# Fitting a nanobody to a GGDEF domain

How can a binder cover greasy side chains without stranding the polar groups beside them? That is the problem at this largely helical site on a GGDEF domain-containing protein from Ruminococcus gnavus, where leucine, valine and aromatic rings lie among asparagines and charged residues.

Target sequence: MANTDFMTELKNRNSYETDRQNLDAKKKWNGLTVAVIDVNNLKLVNDRLGHAVGDDCIVNAARVLQSVESQKVTAYRYGGDEFILLLENYSEPEKLLVRVKEKFAKYGDK

Starting nanobody: EVKLVESGGGLVQPGGSLRLSCAASGRISLLYYMGWYRQTPGKQRDLVAGITSRGNTKYGDSVKGRFTISRDNTKNTVYLQMNSLKPEDTAVYYCAALVFLGGYFNPSVYWGQGTQVTVSS

All structures and binding effects here are computed, not measured. Numbering runs sequentially along each chain and follows no antibody scheme. Each trial makes one substitution in the running best, initially the starting nanobody, and only improvements are carried forward.

## 1. L98F

What verdict would you give L98F, in the binder's CDR3 loop? Unfavourable; predicted binding goes down. Leu98 rests against target Val45 and Leu49, whereas the phenylalanine variant cannot be placed reliably. The ring is probably too bulky for this hydrophobic patch.

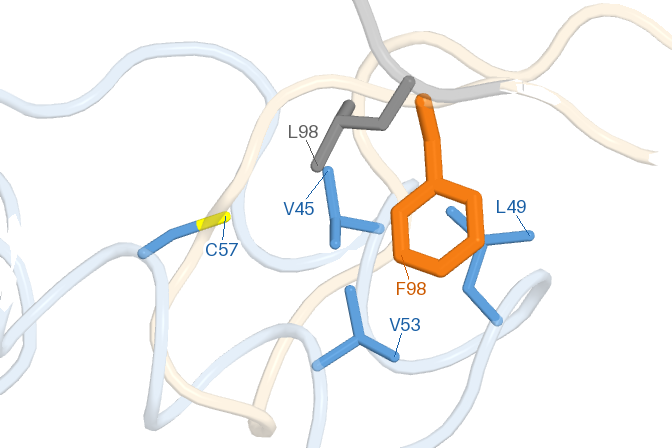
L98F overlaid on the earlier pose, with the old side chain gray, the new one orange and target residues, including Val45 and Leu49, blue. In every panel, a dashed line is a polar contact in that particular model; the text follows the consensus of the predictions, so the two can differ.

## 2. F105Y

Does F105Y in CDR3 render the binder less effective? No; it is predicted to be about equally effective. Tyrosine trades target Ile37 and Asp38 for Cys57 and Tyr107, and hydrogen-bonds to the Cys57 backbone. The backbone bond to target Asn40 survives, and gains seem to balance losses.

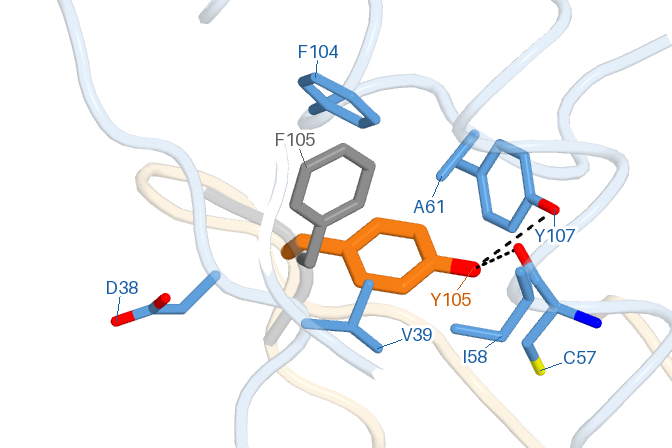
F105Y beside target Val39, Cys57 and Tyr107.

## 3. G103F

Does G103F in CDR3 help or hurt? It hurts predicted binding. Gly103 only grazes target Lys101, yet phenylalanine leaves the binding arrangement uncertain. The loop may need glycine's small size or backbone freedom.

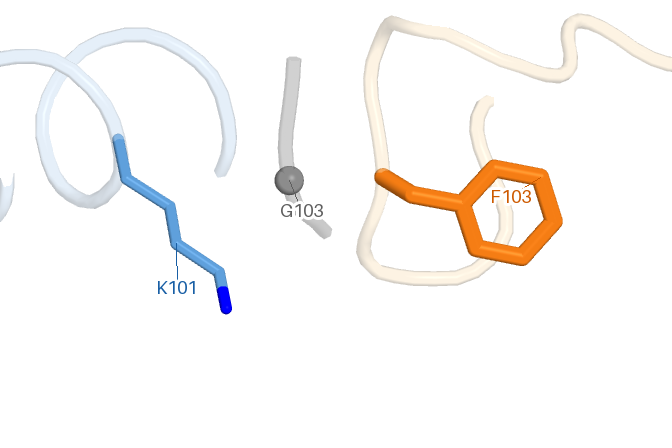
G103F overlaid on the earlier pose, near target Lys101.

## 4. L30I

How would you judge L30I in CDR1? Neutral; predicted binding is flat. Both isomers touch target Ala105, suggesting that branching matters little here. Elsewhere, binder Arg54 gains contact with target Tyr107, while binder Phe105 loses target Val39.

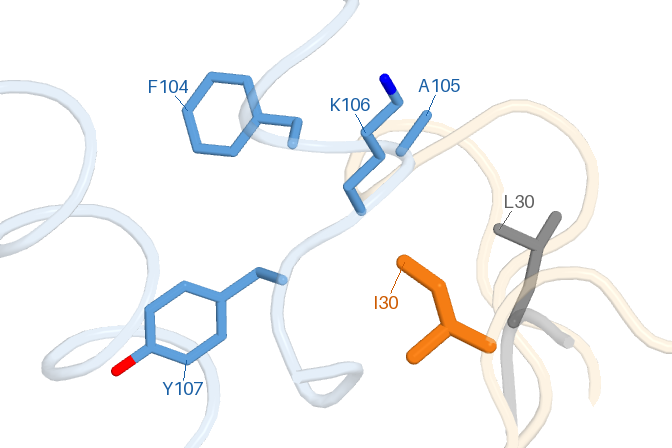
L30I beside target Ala105 and Tyr107.

## 5. Y32H

Is the binder less effective with Y32H in CDR1? No; modelled binding is about the same. Tyr32 hydrogen-bonds to target Asp56 and lies against Asp56, Asn60 and Tyr107. Histidine gives up that packing but hydrogen-bonds to both Asp56 and Asn60, which may compensate.

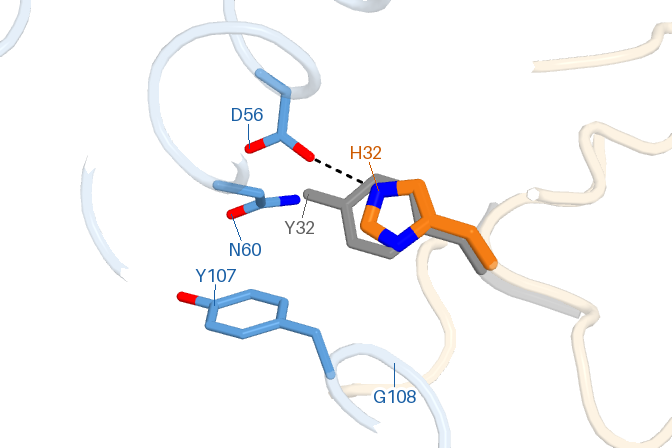
Y32H beside target Asp56, Asn60 and Tyr107.

## 6. Y104F

Does Y104F in CDR3 help or hurt? It helps predicted binding and joins the running best. Binder Tyr104 merely brushes target Asp38 and Asn40, but phenylalanine settles among target Val39, Cys57, Ala61 and Phe104. Without a hydroxyl to strip of water, the ring presumably enters this nonpolar pocket more easily. Binder Leu30 also gains contact with target Tyr107.

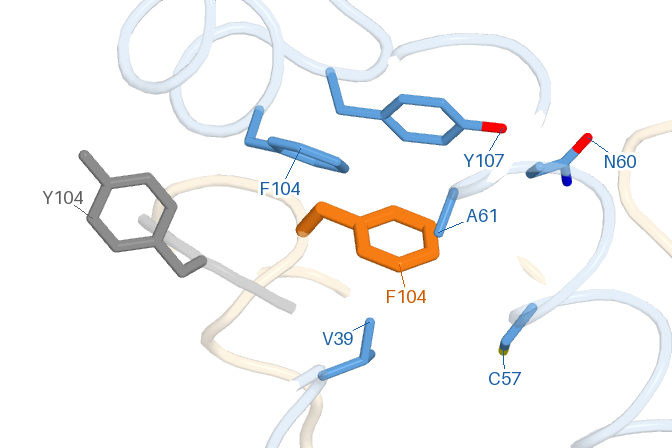
Y104F near target Val39, Cys57, Ala61 and Phe104, with the old binder superimposed on the new pose.

## 7. G103M

What is your verdict on G103M in CDR3? Strongly unfavourable; computed binding falls sharply. Gly103 now skims target Phe104 and Ala105, and methionine yields no dependable complex. A flexible side chain thus seems to be no substitute for glycine either.

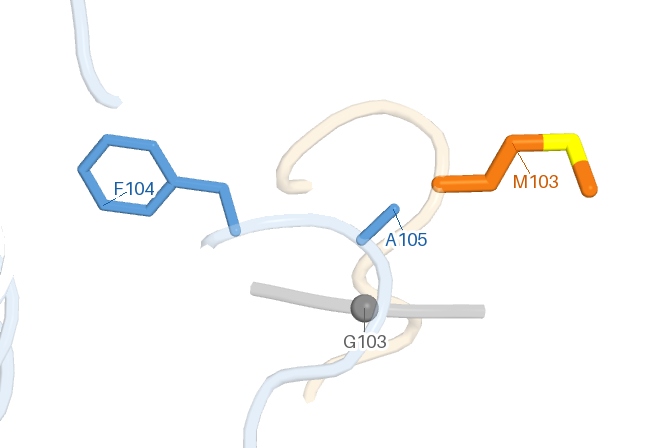
G103M overlaid on the earlier pose, near target Phe104 and Ala105.

## 8. F100W

Does F100W in CDR3 make the binder less effective? Yes, it is predicted to be less effective. Phe100 makes only slight contact with target Cys57, and the tryptophan variant has no reliable placement. The larger ring may crowd the interface or its own loop.

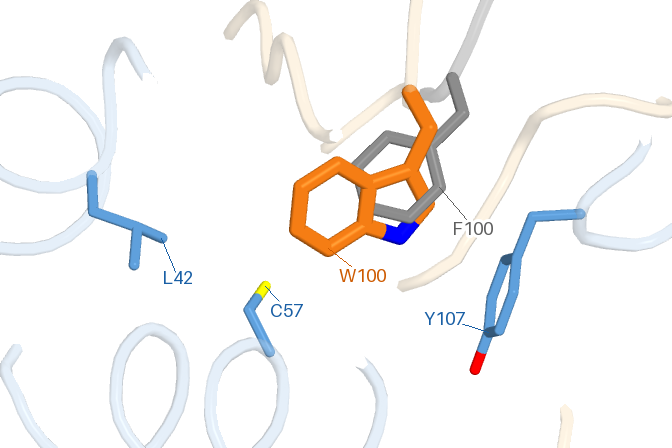
F100W overlaid on the earlier pose, near target Leu42, Cys57 and Tyr107.

## 9. T52K

Does T52K in CDR2 help or hurt? It hurts modelled binding. Thr52 scarcely reaches target Asp56, whereas lysine lies against it and forms a salt bridge. Binder Leu30 and Phe100 gain contact with target Phe104, but binder Tyr32 loses its hydrogen bond to the target Cys57 backbone. The charge pair may not repay that loss and the cost of shedding water.

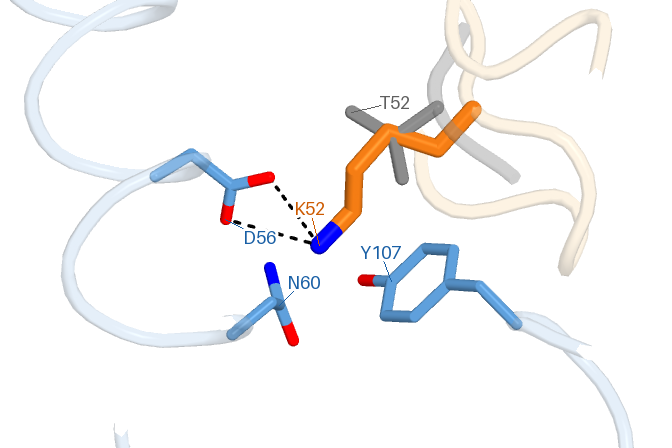
T52K near target Asp56 and Asn60, with the old binder superimposed on the new pose.

## 10. Y32R

What verdict would you give Y32R in CDR1? Favourable; predicted binding goes up, and the substitution is kept alongside Y104F. Tyr32 hydrogen-bonds to target Asp56, Cys57 and Asn60 and touches Tyr107, while arginine only grazes target Gly108. Binder Leu30 also loses target Tyr107.

These losses do not explain the result. The benefit may lie with binder Phe104, which gains contact with target Leu42 and a hydrogen bond from its backbone to target Asn41.

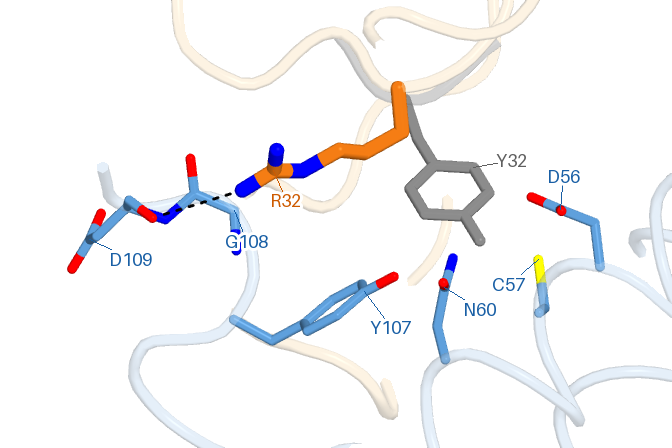
Y32R beside target Asp56, Asn60, Tyr107 and Gly108.

## 11. G102F

Does G102F in CDR3 render the binder less effective? Yes, far less effective in the prediction. Gly102 hardly touches target Ala105, and no convincing complex emerges with phenylalanine. As at the neighbouring glycine, loop shape is a plausible cause.

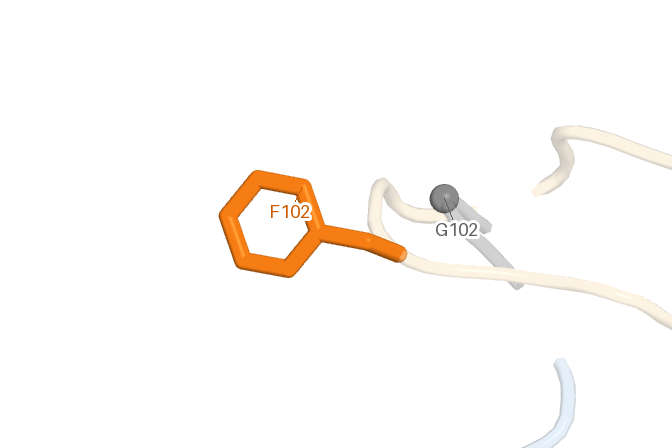
G102F overlaid on the earlier pose, with no target residue close enough to draw.

## 12. F105L

Does F105L in CDR3 help or hurt? It hurts predicted binding greatly. Leucine keeps target Val39 and Phe104, exchanges Asn41 for Ile37 and adds a backbone hydrogen bond with Asn40. Despite further gains elsewhere, binder Phe104 loses target Val39, Leu42 and its bond to Asn41. An aromatic ring at position 105 may hold its neighbour in place, consistent with the earlier tolerance of tyrosine.

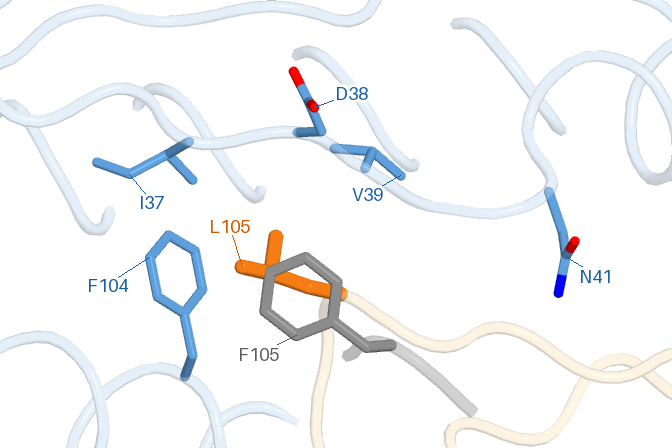
F105L beside target Ile37, Val39, Asn41 and Phe104.

## 13. L98V

How would you judge L98V in CDR3? Strongly unfavourable; modelled binding drops steeply. Leu98 covers target Val45 and Leu49, while the valine variant cannot be positioned with confidence. Since the larger phenylalanine also fares poorly, this patch appears to need leucine's particular reach and shape.

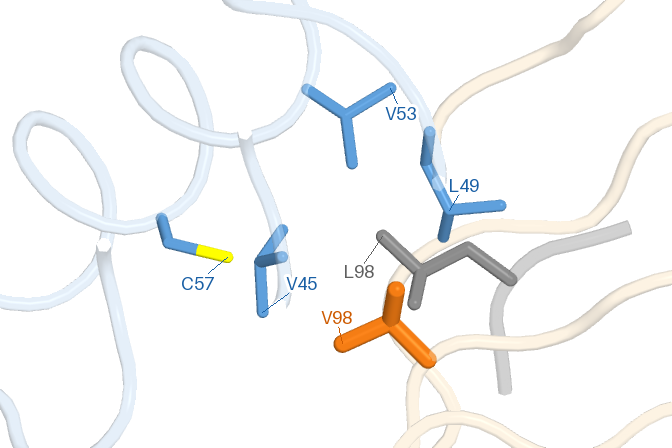
L98V beside target Val45, Leu49 and Val53.

## 14. K58L

Is the binder less effective with K58L in CDR2? No, it is predicted to be more effective, and Leu58 enters the running best. Lysine has no consistent partner, whereas leucine meets target Ala52, whose methyl group probably suits a nonpolar neighbour. Binder Thr52 also settles against target Asp56.

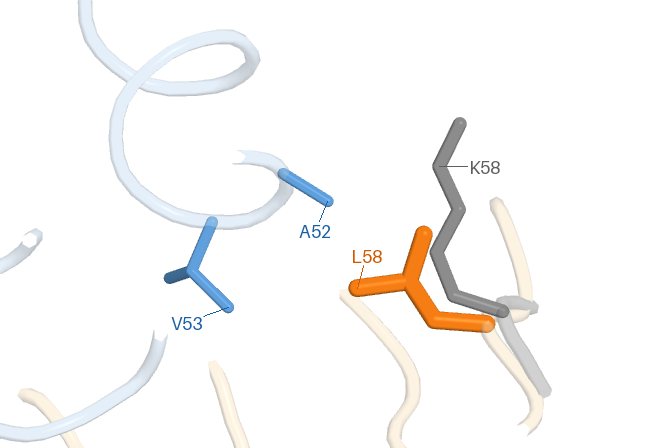
K58L beside target Ala52 and Val53.

## 15. L30H

Does L30H in CDR1 help or hurt? Neither, by the prediction. Leu30 now touches target Gly108 and Asp109, and histidine keeps only Gly108. This target loop seems undemanding about its partner.

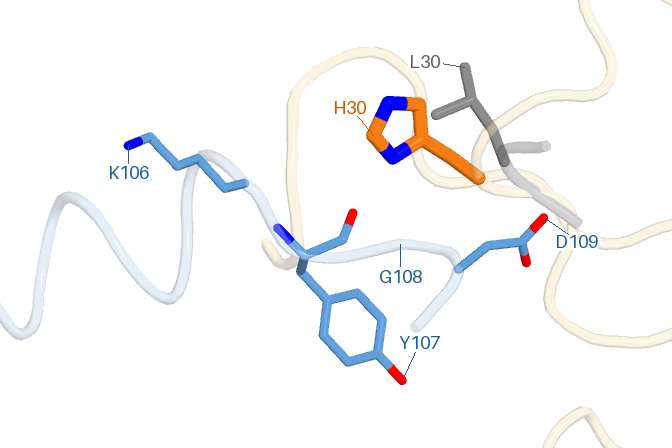
L30H beside target Gly108 and Asp109.

## 16. F104Y

What is your verdict on F104Y in CDR3? Strongly unfavourable; predicted binding plunges. Binder Phe104 nestles among target Val39, Leu42, Cys57, Ala61, Phe104 and Tyr107, with its backbone hydrogen-bonded to target Asn41 and Phe104. Tyrosine touches only target Lys101 and Phe104, and the binder shifts, rearranging other contacts. As in trial 6, the pocket appears to disfavour a hydroxyl on this ring.

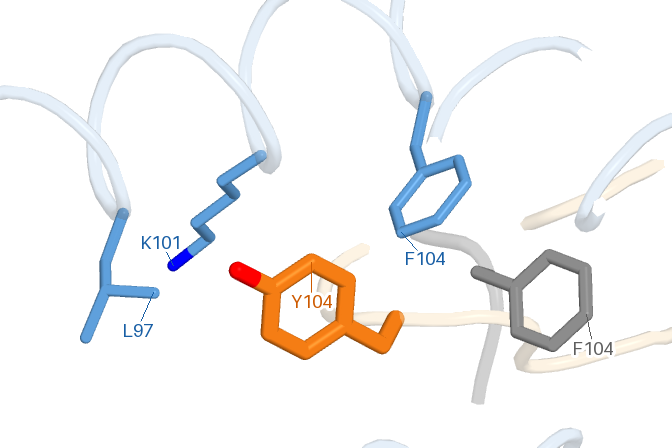
F104Y near target Leu97, Lys101 and Phe104, with the old binder superimposed on the new pose.

## 17. T52M

Does T52M in CDR2 make the binder less effective? No; computed binding is about equal. Methionine keeps threonine's contact with target Asp56 and adds Val53. The cost of ordering a flexible side chain may cancel the extra packing.

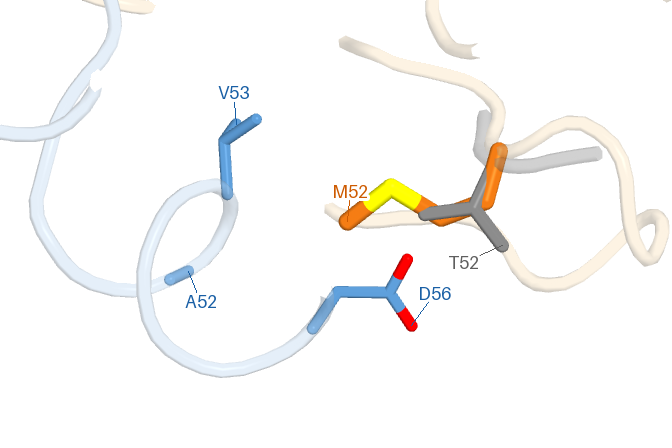
T52M beside target Ala52, Val53 and Asp56.

## 18. F100Y

Does F100Y in CDR3 help or hurt? It hurts predicted binding severely. Tyrosine keeps target Cys57 but loses Tyr107, and binder Phe104 parts from target Val39, Asn41 and Leu42. New contacts from binder Pro107 and Val109 do not compensate. The added hydroxyl probably disturbs how the loop sits in the pocket.

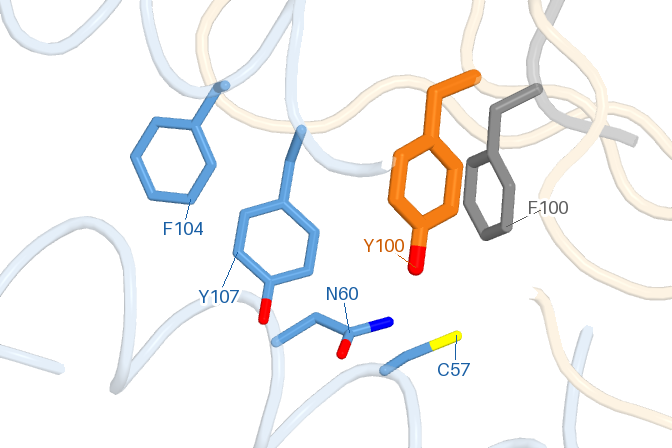
F100Y beside target Cys57, Asn60 and Tyr107.

## 19. G103A

What verdict would you give G103A in CDR3? Strongly unfavourable; predicted binding falls a long way. Gly103 lightly brushes target Phe104, Ala105 and Tyr107. Alanine instead meets target Lys101, and binder Phe104 again loses target Val39, Asn41 and Leu42, although binder Phe105 and Pro107 gain contacts. Even a methyl group seems enough to distort the loop.

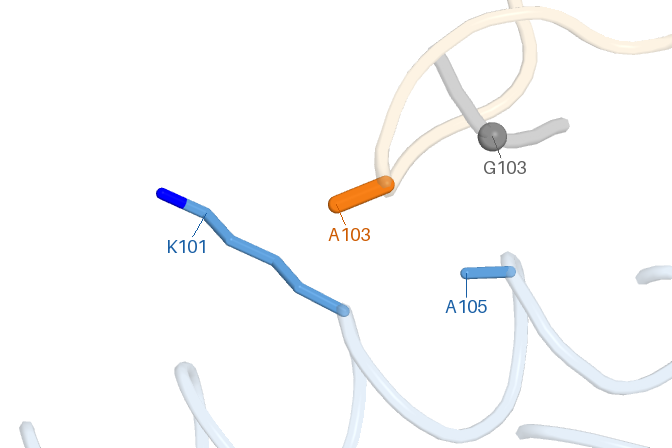
G103A near target Lys101 and Ala105, with the old binder superimposed on the new pose.

## What this target wants from a binder

The overall best design carries Y32R, K58L and Y104F. It is predicted to bind far better than the start, with moderate confidence in its modelled interface.

Final sequence: EVKLVESGGGLVQPGGSLRLSCAASGRISLLRYMGWYRQTPGKQRDLVAGITSRGNTLYGDSVKGRFTISRDNTKNTVYLQMNSLKPEDTAVYYCAALVFLGGFFNPSVYWGQGTQVTVSS

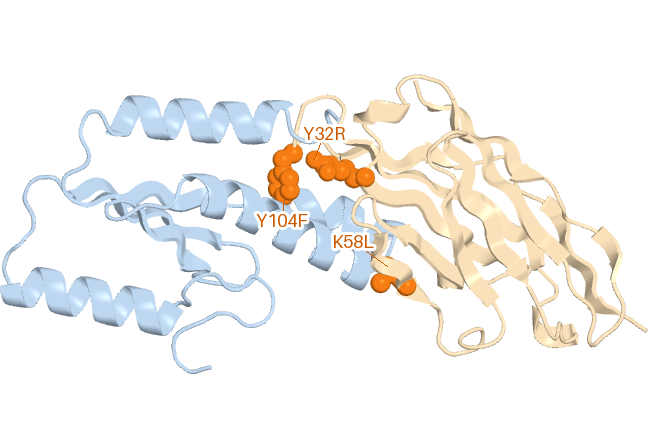
The final complex, with the target pale blue, the binder pale orange and the side chains from Y32R, K58L and Y104F as orange spheres.

The predictions favour an interface centred on CDR3, with binder Phe104 in the pocket lined by target Val39, Leu42, Cys57, Ala61, Phe104 and Tyr107. Around it, the binder does best with phenylalanine at 100, glycines at 102 and 103, and an aromatic ring at 105. Binder Leu98 suits the patch at target Val45 and Leu49, and the untested binder residues Tyr33, Tyr37, Val109 and Trp111 also meet Leu49.

Outside CDR3, the predictions favour leucine at binder position 58 and arginine at 32, although arginine's advantage may be indirect. Position 30 tolerates isoleucine or histidine, and 52 accepts methionine but not lysine.

They disfavour hydroxyls on the binder's rings at 100 and 104, tryptophan at 100, leucine at 105, resizing Leu98 and replacing either glycine. An added salt bridge or hydrogen bond need not improve predicted binding, so judge each substitution also by what happens to its neighbours, especially binder Phe104.